Substitutions in a minibinder against a hydrogenase maturation protease

The target was a hydrogenase maturation protease, or possibly one domain of it, from an unclassified member of the Planctomycetota. Its site was mostly helical, rich in leucine and alanine, and included two short stretches of loop.

Target sequence: MASRVVIVGVGNPLARDEGLGPRAIAVLKRRGLPDGVKAIDAGTDLLAAIPDLEGAERAVLIDAVQAGCEAGTIHRLTLDELLRKAAGGSDWRSAHDLTVVAAVRLAEAAGTPLPPTVVFGVEPGEVGLGEGLTPAVEAALDELVETVLAEVGAAG

Starting binder, 80 residues: SVRERAEEVWKEIKELAPGNLPFFQFMKKYLEQLLENSKDEERREFLRFMLDFVEIELPEQEKEQKKKRKKKKKKKKKKN

This is the structural model for those sequences.
Amino acid sequence: MASRVVIVGVGNPLARDEGLGPRAIAVLKRRGLPDGVKAIDAGTDLLAAIPDLEGAERAVLIDAVQAGCEAGTIHRLTLDELLRKAAGGSDWRSAHDLTVVAAVRLAEAAGTPLPPTVVFGVEPGEVGLGEGLTPAVEAALDELVETVLAEVGAAG
Amino acid sequence: SVRERAEEVWKEIKELAPGNLPFFQFMKKYLEQLLENSKDEERREFLRFMLDFVEIELPEQEKEQKKKRKKKKKKKKKKN
Repeated sequence: MASRVVIVGVGNPLARDEGLGPRAIAVLKRRGLPDGVKAIDAGTDLLAAIPDLEGAERAVLIDAVQAGCEAGTIHRLTLDELLRKAAGGSDWRSAHDLTVVAAVRLAEAAGTPLPPTVVFGVEPGEVGLGEGLTPAVEAALDELVETVLAEVGAAG
Repeated sequence: SVRERAEEVWKEIKELAPGNLPFFQFMKKYLEQLLENSKDEERREFLRFMLDFVEIELPEQEKEQKKKRKKKKKKKKKKN
């Protein structure tokens, strides 16, 4: 009934590298997904994808995450780690990590907690009005997609 | 109490998504759907409080967004 793994991209394609998540979802869909794996473009708001996560064994979240590294750097962390960094006054900043935290907190309080979730964050080069990824983030996209596909396949 | 828990969650949500109109619009739909499908009384009571909070908030957020759009249009007009 439910997908085994759900991959969710969060972002804003009108804000340069904040469009990384939706872009990665588009690439994943073009390459094809393993059986039991679904990919969702949540737009700027993870809450829109929460109903699709119900019953899943695992989730993968893709978002732009600023942690002080070079643009295009791929970070892997658990959702719990992301939530602690957002709450703890860390140097970590995502354009959307506060609405991600809000969605997770609401879902938990409302009795629909997310499944175990891994986050792939990509360091942005530029965030602001404009379409298209910067060259550094564009160049990281194939590696990101391959890494996500390996992540969802490794449990199998 | 359920009300106190809902108030605490609501305050946290507003701090995390201040002025984010699309988030609160999705939140309303999400809460309505959960309330329709929930049978547990404590959960239903929590959802009703949260829905009441967001329904009060939405008109204020829509009003504020309109004011911001009008100010931006005035600034662009004066640049010419």

The binder's first helix lay along target Val101, Ala102, Arg105, Leu106 and Ala109. Its second reached across target Asp45, Leu47, Ile50 and Leu106, and its third met target Ala109 and Ala110. All structures, gains, losses and neutral effects described here were computed, not measured. Each mutant was compared with the parent sequence, meaning the best design up to that point.

L16Q+F26I replaced binder Leu16, which touched target Val101 and Ala102, and binder Phe26, which touched target Asp45 and Ala48. The pair appeared inconsequential for predicted binding and was dropped. Both new side chains kept those contacts, perhaps explaining the tie, and Ile26 also reached target Leu47.

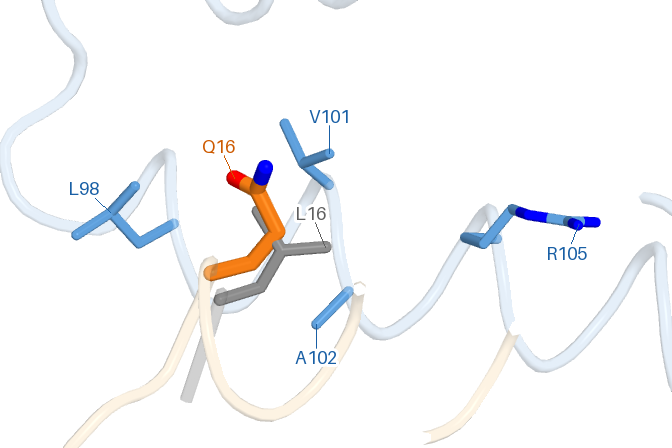
L16Q is shown with the old side chain in gray, the new one in orange, and target Leu98, Val101, Ala102 and Arg105 in blue. In every panel, a dashed line is a polar contact in that particular model; the discussion ignores those that don't recur across predictions.

M27A+Y30F changed binder Met27, which rested on target Leu106, and binder Tyr30, which lay against target Leu47, Ile50 and Leu106 and hydrogen-bonded to Thr112. Versus the parent sequence, this mutant was predicted to bind better, and it became the new parent. Ala27 hardly reached the target, while Phe30 lost the hydrogen bond, kept the nonpolar contacts and added target Ala107. A ring without a hydroxyl may suit this greasy patch, though neither substitution was tested alone.

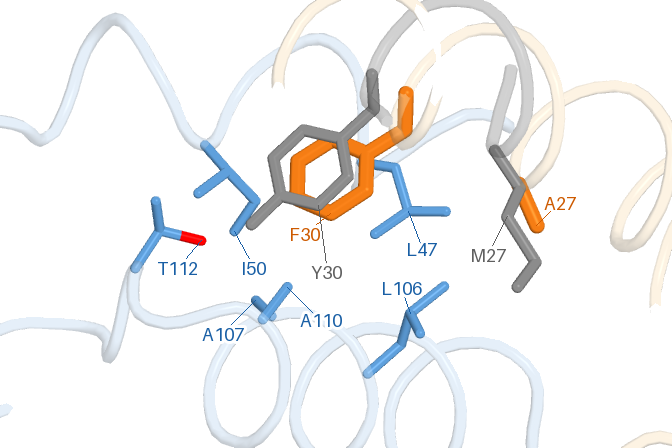
M27A+Y30F is shown with target Leu47, Ile50, Leu106, Ala107 and Thr112.

F30K put lysine in place of the binder ring lying on target Leu47, Ile50, Leu106 and Ala107. Predicted affinity fell sharply. Lys30 left the patch for a salt bridge with target Glu54, which apparently could not repay the lost hydrophobic packing.

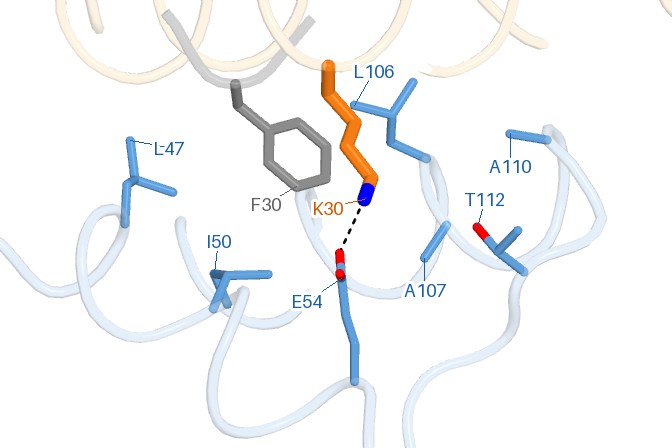
F30K is shown with target Leu47, Ile50, Glu54 and Leu106.

E12K+A27Y altered binder Glu12, salt-bridged to target Arg105, and binder Ala27, which grazed target Leu47 and Leu106. Under these substitutions, the modelled interface became much weaker. No reliable bound arrangement emerged, so charge repulsion and crowding remained only plausible explanations.

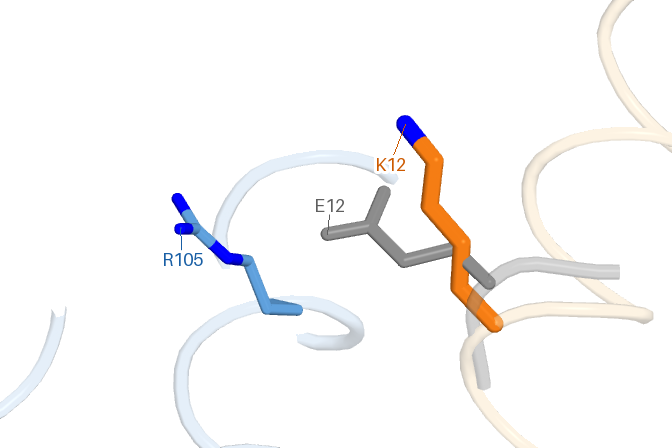
E12K is overlaid on the parent's pose beside target Arg105.

A27F alone enlarged that same binder alanine near target Leu47 and Leu106. Benchmarked against the parent sequence, it ranked far lower for predicted binding. Again the binder could not be placed with confidence, and position 27 may simply lack room for a ring.

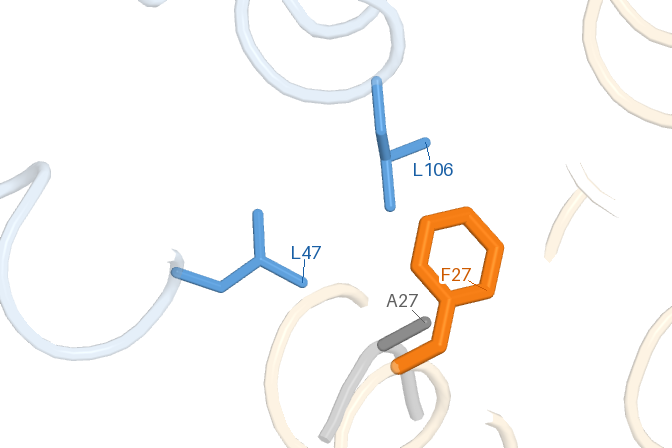
A27F is overlaid on the parent's pose beside target Leu47 and Leu106.

F30V exchanged the binder ring spanning target Leu47, Ile50, Leu106 and Ala107 for a short, branched side chain. On this prediction, binding would be much weaker. Val30 touched only target Leu47 and Pro51, suggesting that hydrophobicity without reach was insufficient.

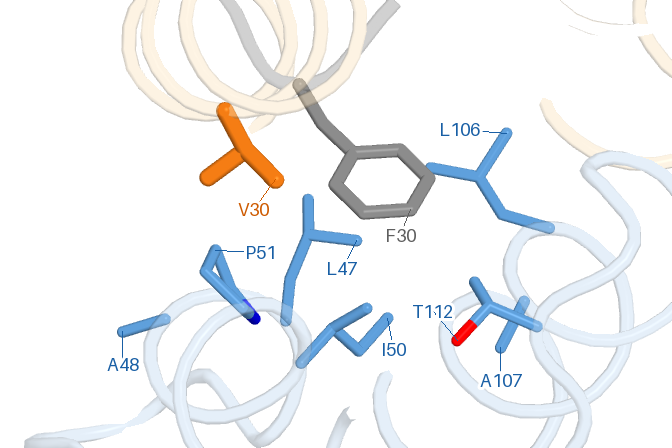
F30V is shown with target Leu47, Ile50, Pro51 and Leu106.

F26G removed the side chain of binder Phe26, which in this parent leaned only on target Asp45. It appeared to make little difference to predicted binding, and the parent stayed. Gly26 scarcely met the target, so a ring against a charged loop residue had probably contributed little.

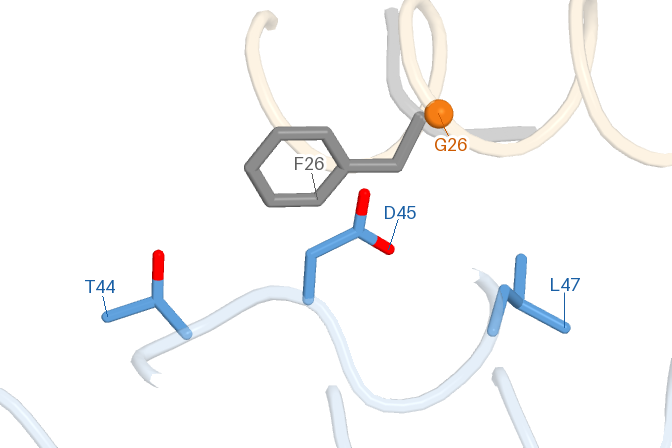
F26G is shown with target Thr44, Asp45 and Leu47.

N20H+F26G combined that removal with a change at binder Asn20, a loop residue that brushed target Thr99. Versus the parent sequence, it was predicted to bind about equally well and was not kept. His20 settled against target Thr99, an added contact with no evident benefit.

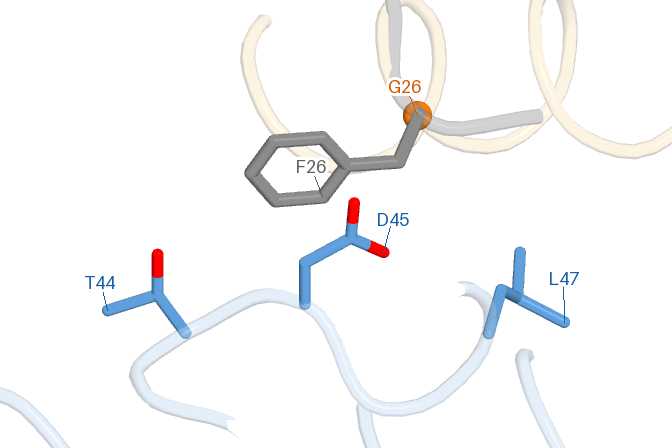
F26G, from N20H+F26G, is shown with target Thr44, Asp45 and Leu47.

F30M placed a flexible chain where binder Phe30 covered target Leu47, Ile50, Leu106 and Ala107. Predicted affinity dropped steeply. Met30 kept those partners and added target Ala103, but the binder shifted, and its Ile13 and Leu16 lost target Ala102. The rigid ring may have helped hold the whole binder in register.

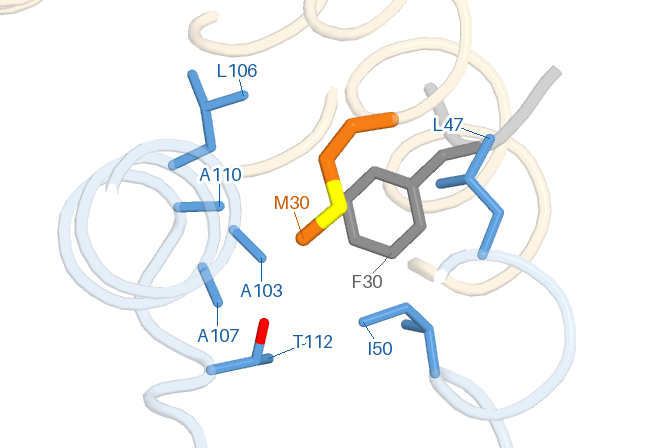
F30M is shown with target Leu47, Ile50, Ala103, Leu106 and Ala107.

F23W+F26G enlarged binder Phe23, which sat on target Leu47, Ala102 and Ala103, and again removed the ring beside target Asp45. The modelled interface became neither clearly stronger nor weaker, so the parent stood. Trp23 gave up target Leu47 but gained Leu106 and a hydrogen bond to the Thr99 backbone, possibly an even trade.

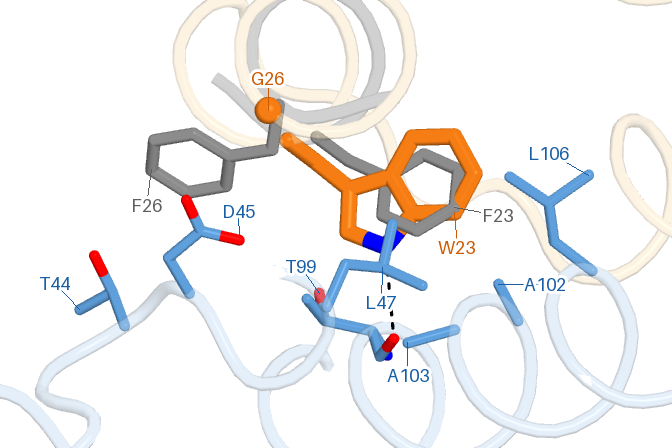
F23W+F26G is shown with target Asp45, Leu47, Thr99, Ala102, Ala103 and Leu106.

F30H swapped binder Phe30, on the nonpolar patch, for a smaller, polar ring. Against the parent sequence, it ranked far lower for computed binding. His30 kept target Leu47 and Ile50 but missed Leu106 and Ala107, implying that aromatic character alone was not enough.

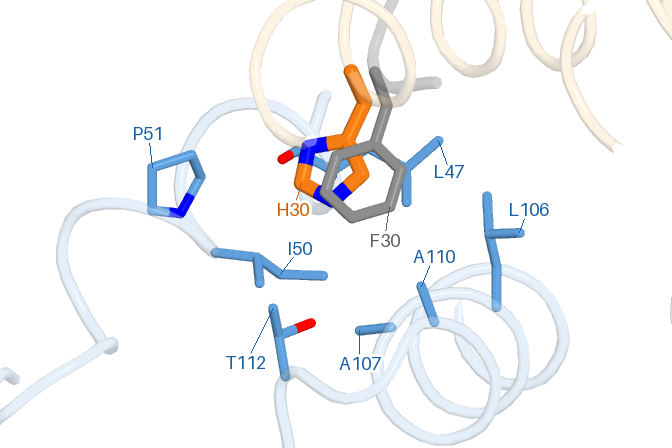
F30H is shown with target Leu47, Ile50, Leu106 and Ala107.

R43S+L47F changed the binder's third helix, where Arg43 hydrogen-bonded to the backbone of target Ala110 and the binder's own Leu47 touched that alanine. On this prediction, the pair would weaken binding greatly. Phe47 still met Ala110, but Ser43 made no lasting contact, and binder Leu34 lost target Thr112. Either the missing hydrogen bond or the added bulk could have been responsible.

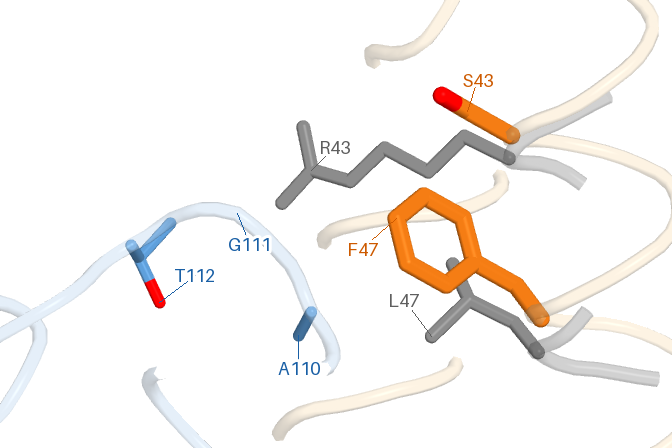
R43S+L47F is shown with target Ala110, Gly111 and Thr112.

R5F replaced binder Arg5, which had hydrogen-bonded to the backbone of target Ala109 at the start but only skimmed it in this parent. The substitution appeared beneficial to predicted binding and joined the parent sequence. Phe5 lay against target Ala109, whose methyl group probably suited a nonpolar ring better than a mobile, charged chain.

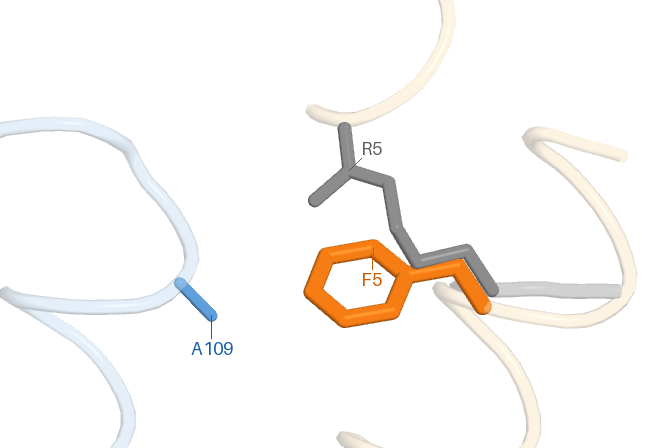
R5F is shown with target Ala109.

F30W enlarged the binder ring seated on target Leu47, Ile50, Leu106 and Ala107. Versus the new parent, it was predicted to bind far worse. Trp30 kept those contacts and added target Pro51 and Ala110, while binder Leu34 lost target Thr112. The larger ring may have disturbed neighbouring packing.

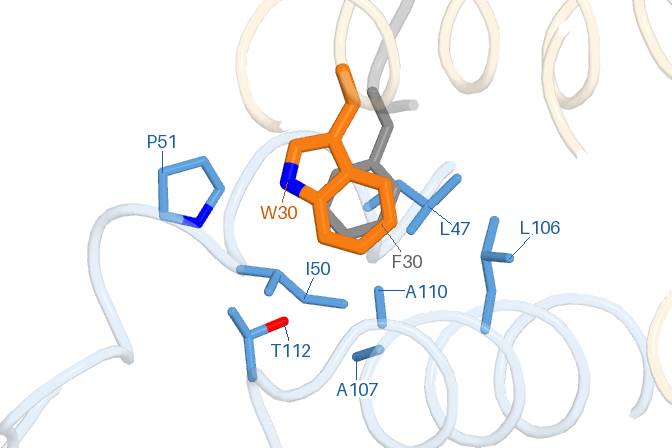
F30W is shown with target Leu47, Ile50, Pro51, Leu106, Ala107 and Ala110.

R43Y replaced the binder arginine hydrogen-bonded to the target Ala110 backbone. Predicted affinity went down sharply. Tyr43 also bonded to that backbone, but binder Phe5 and Leu34 lost target Ala109 and Thr112, respectively. Arginine therefore seemed to offer more than a hydrogen bond, perhaps a shape that let nearby contacts form.

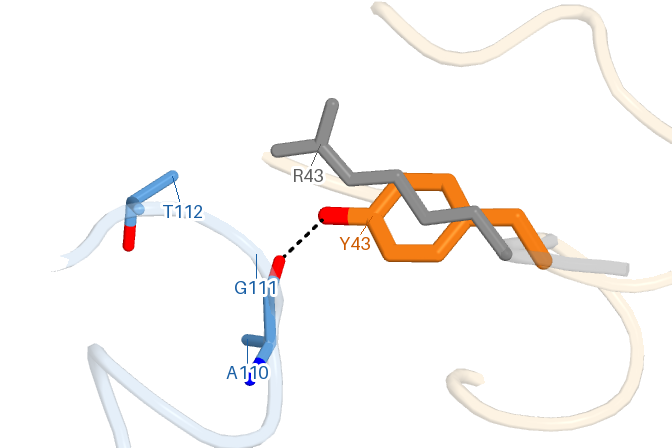
R43Y is shown with target Ala110, Gly111 and Thr112.

F26I, now alone, changed the binder ring beside target Asp45. Under it, the modelled interface became weaker. Ile26 kept target Asp45 and added Leu47 and Ala48, so the contacts did not explain the loss. The same substitution had been neutral alongside L16Q in the starting design, suggesting that context mattered.

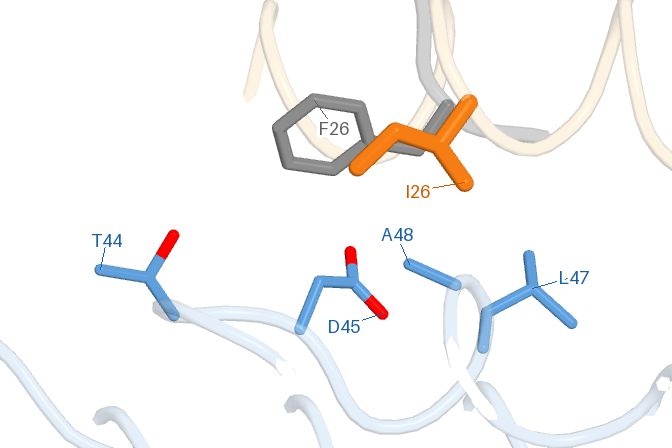
F26I is shown with target Thr44, Asp45, Leu47 and Ala48.

F26L+F30L replaced binder Phe26, on target Asp45, and binder Phe30, on the nonpolar patch. Benchmarked against the parent sequence, it ranked lower for predicted binding. Leu26 added target Leu47, while Leu30 touched only target Ile50 and Pro51. Poorer coverage of the patch was a likely cause, although the two effects were not separated.

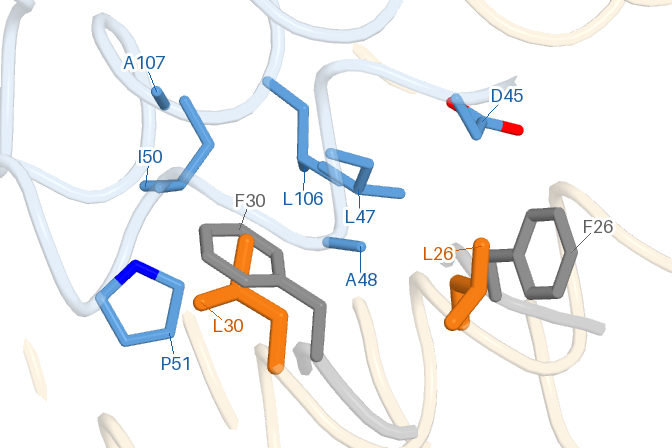
F26L+F30L is shown with target Asp45, Leu47, Ile50, Pro51 and Leu106.

F26Y+F30M changed the same binder rings, beside target Asp45 and on the patch. On this prediction, binding would be much weaker. Tyr26 added target Leu47 and Ala48, and Met30 traded target Ala107 for Pro51. The earlier F30M result suggested that methionine carried much of the cost.

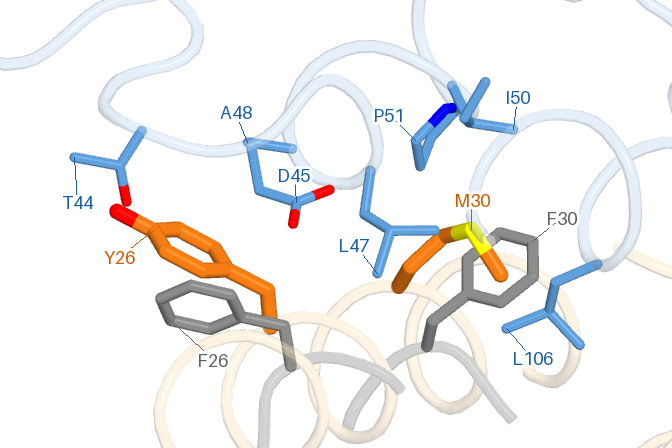
F26Y+F30M is shown with target Asp45, Leu47, Ala48, Ile50, Pro51 and Leu106.

The best design overall was R5F+M27A+Y30F, which had a confidently modelled interface and was predicted to bind far better than the start.

Final sequence: SVREFAEEVWKEIKELAPGNLPFFQFAKKFLEQLLENSKDEERREFLRFMLDFVEIELPEQEKEQKKKRKKKKKKKKKKN

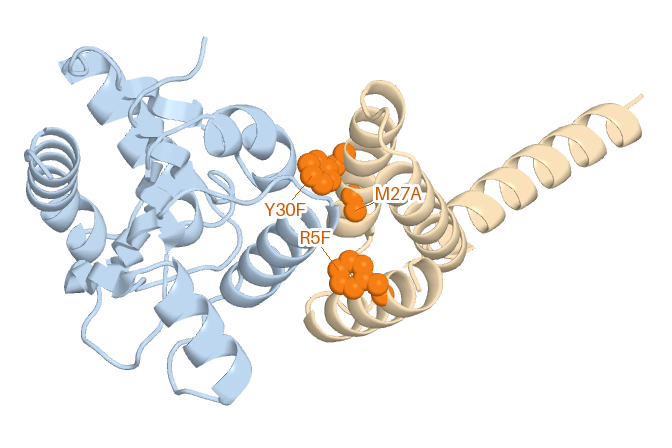
The final complex is shown with the target in pale blue, the binder in pale orange, and the side chains of R5F+M27A+Y30F as orange spheres.

The predictions favored a largely hydrophobic interface built around binder Phe30, which bridged target Leu47, Ile50, Leu106 and Ala107. Charged, polar, smaller, flexible and larger replacements for that ring all fared worse. They also favored binder Phe5 against target Ala109, binder Arg43 at the target Ala110 backbone, and alanine over an aromatic residue at binder position 27.

Around these, the binder's Val9, Ile13, Leu16, Phe23, Leu34 and Phe46 supplied nonpolar packing, and its Glu12 paired with target Arg105, though none was varied alone. Binder position 26 tolerated glycine but gained nothing from any substitution tried. Overall, the predictions favored side chains that fitted the target's nonpolar surface without displacing their neighbours, and argued against adding bulk merely to touch more of the target.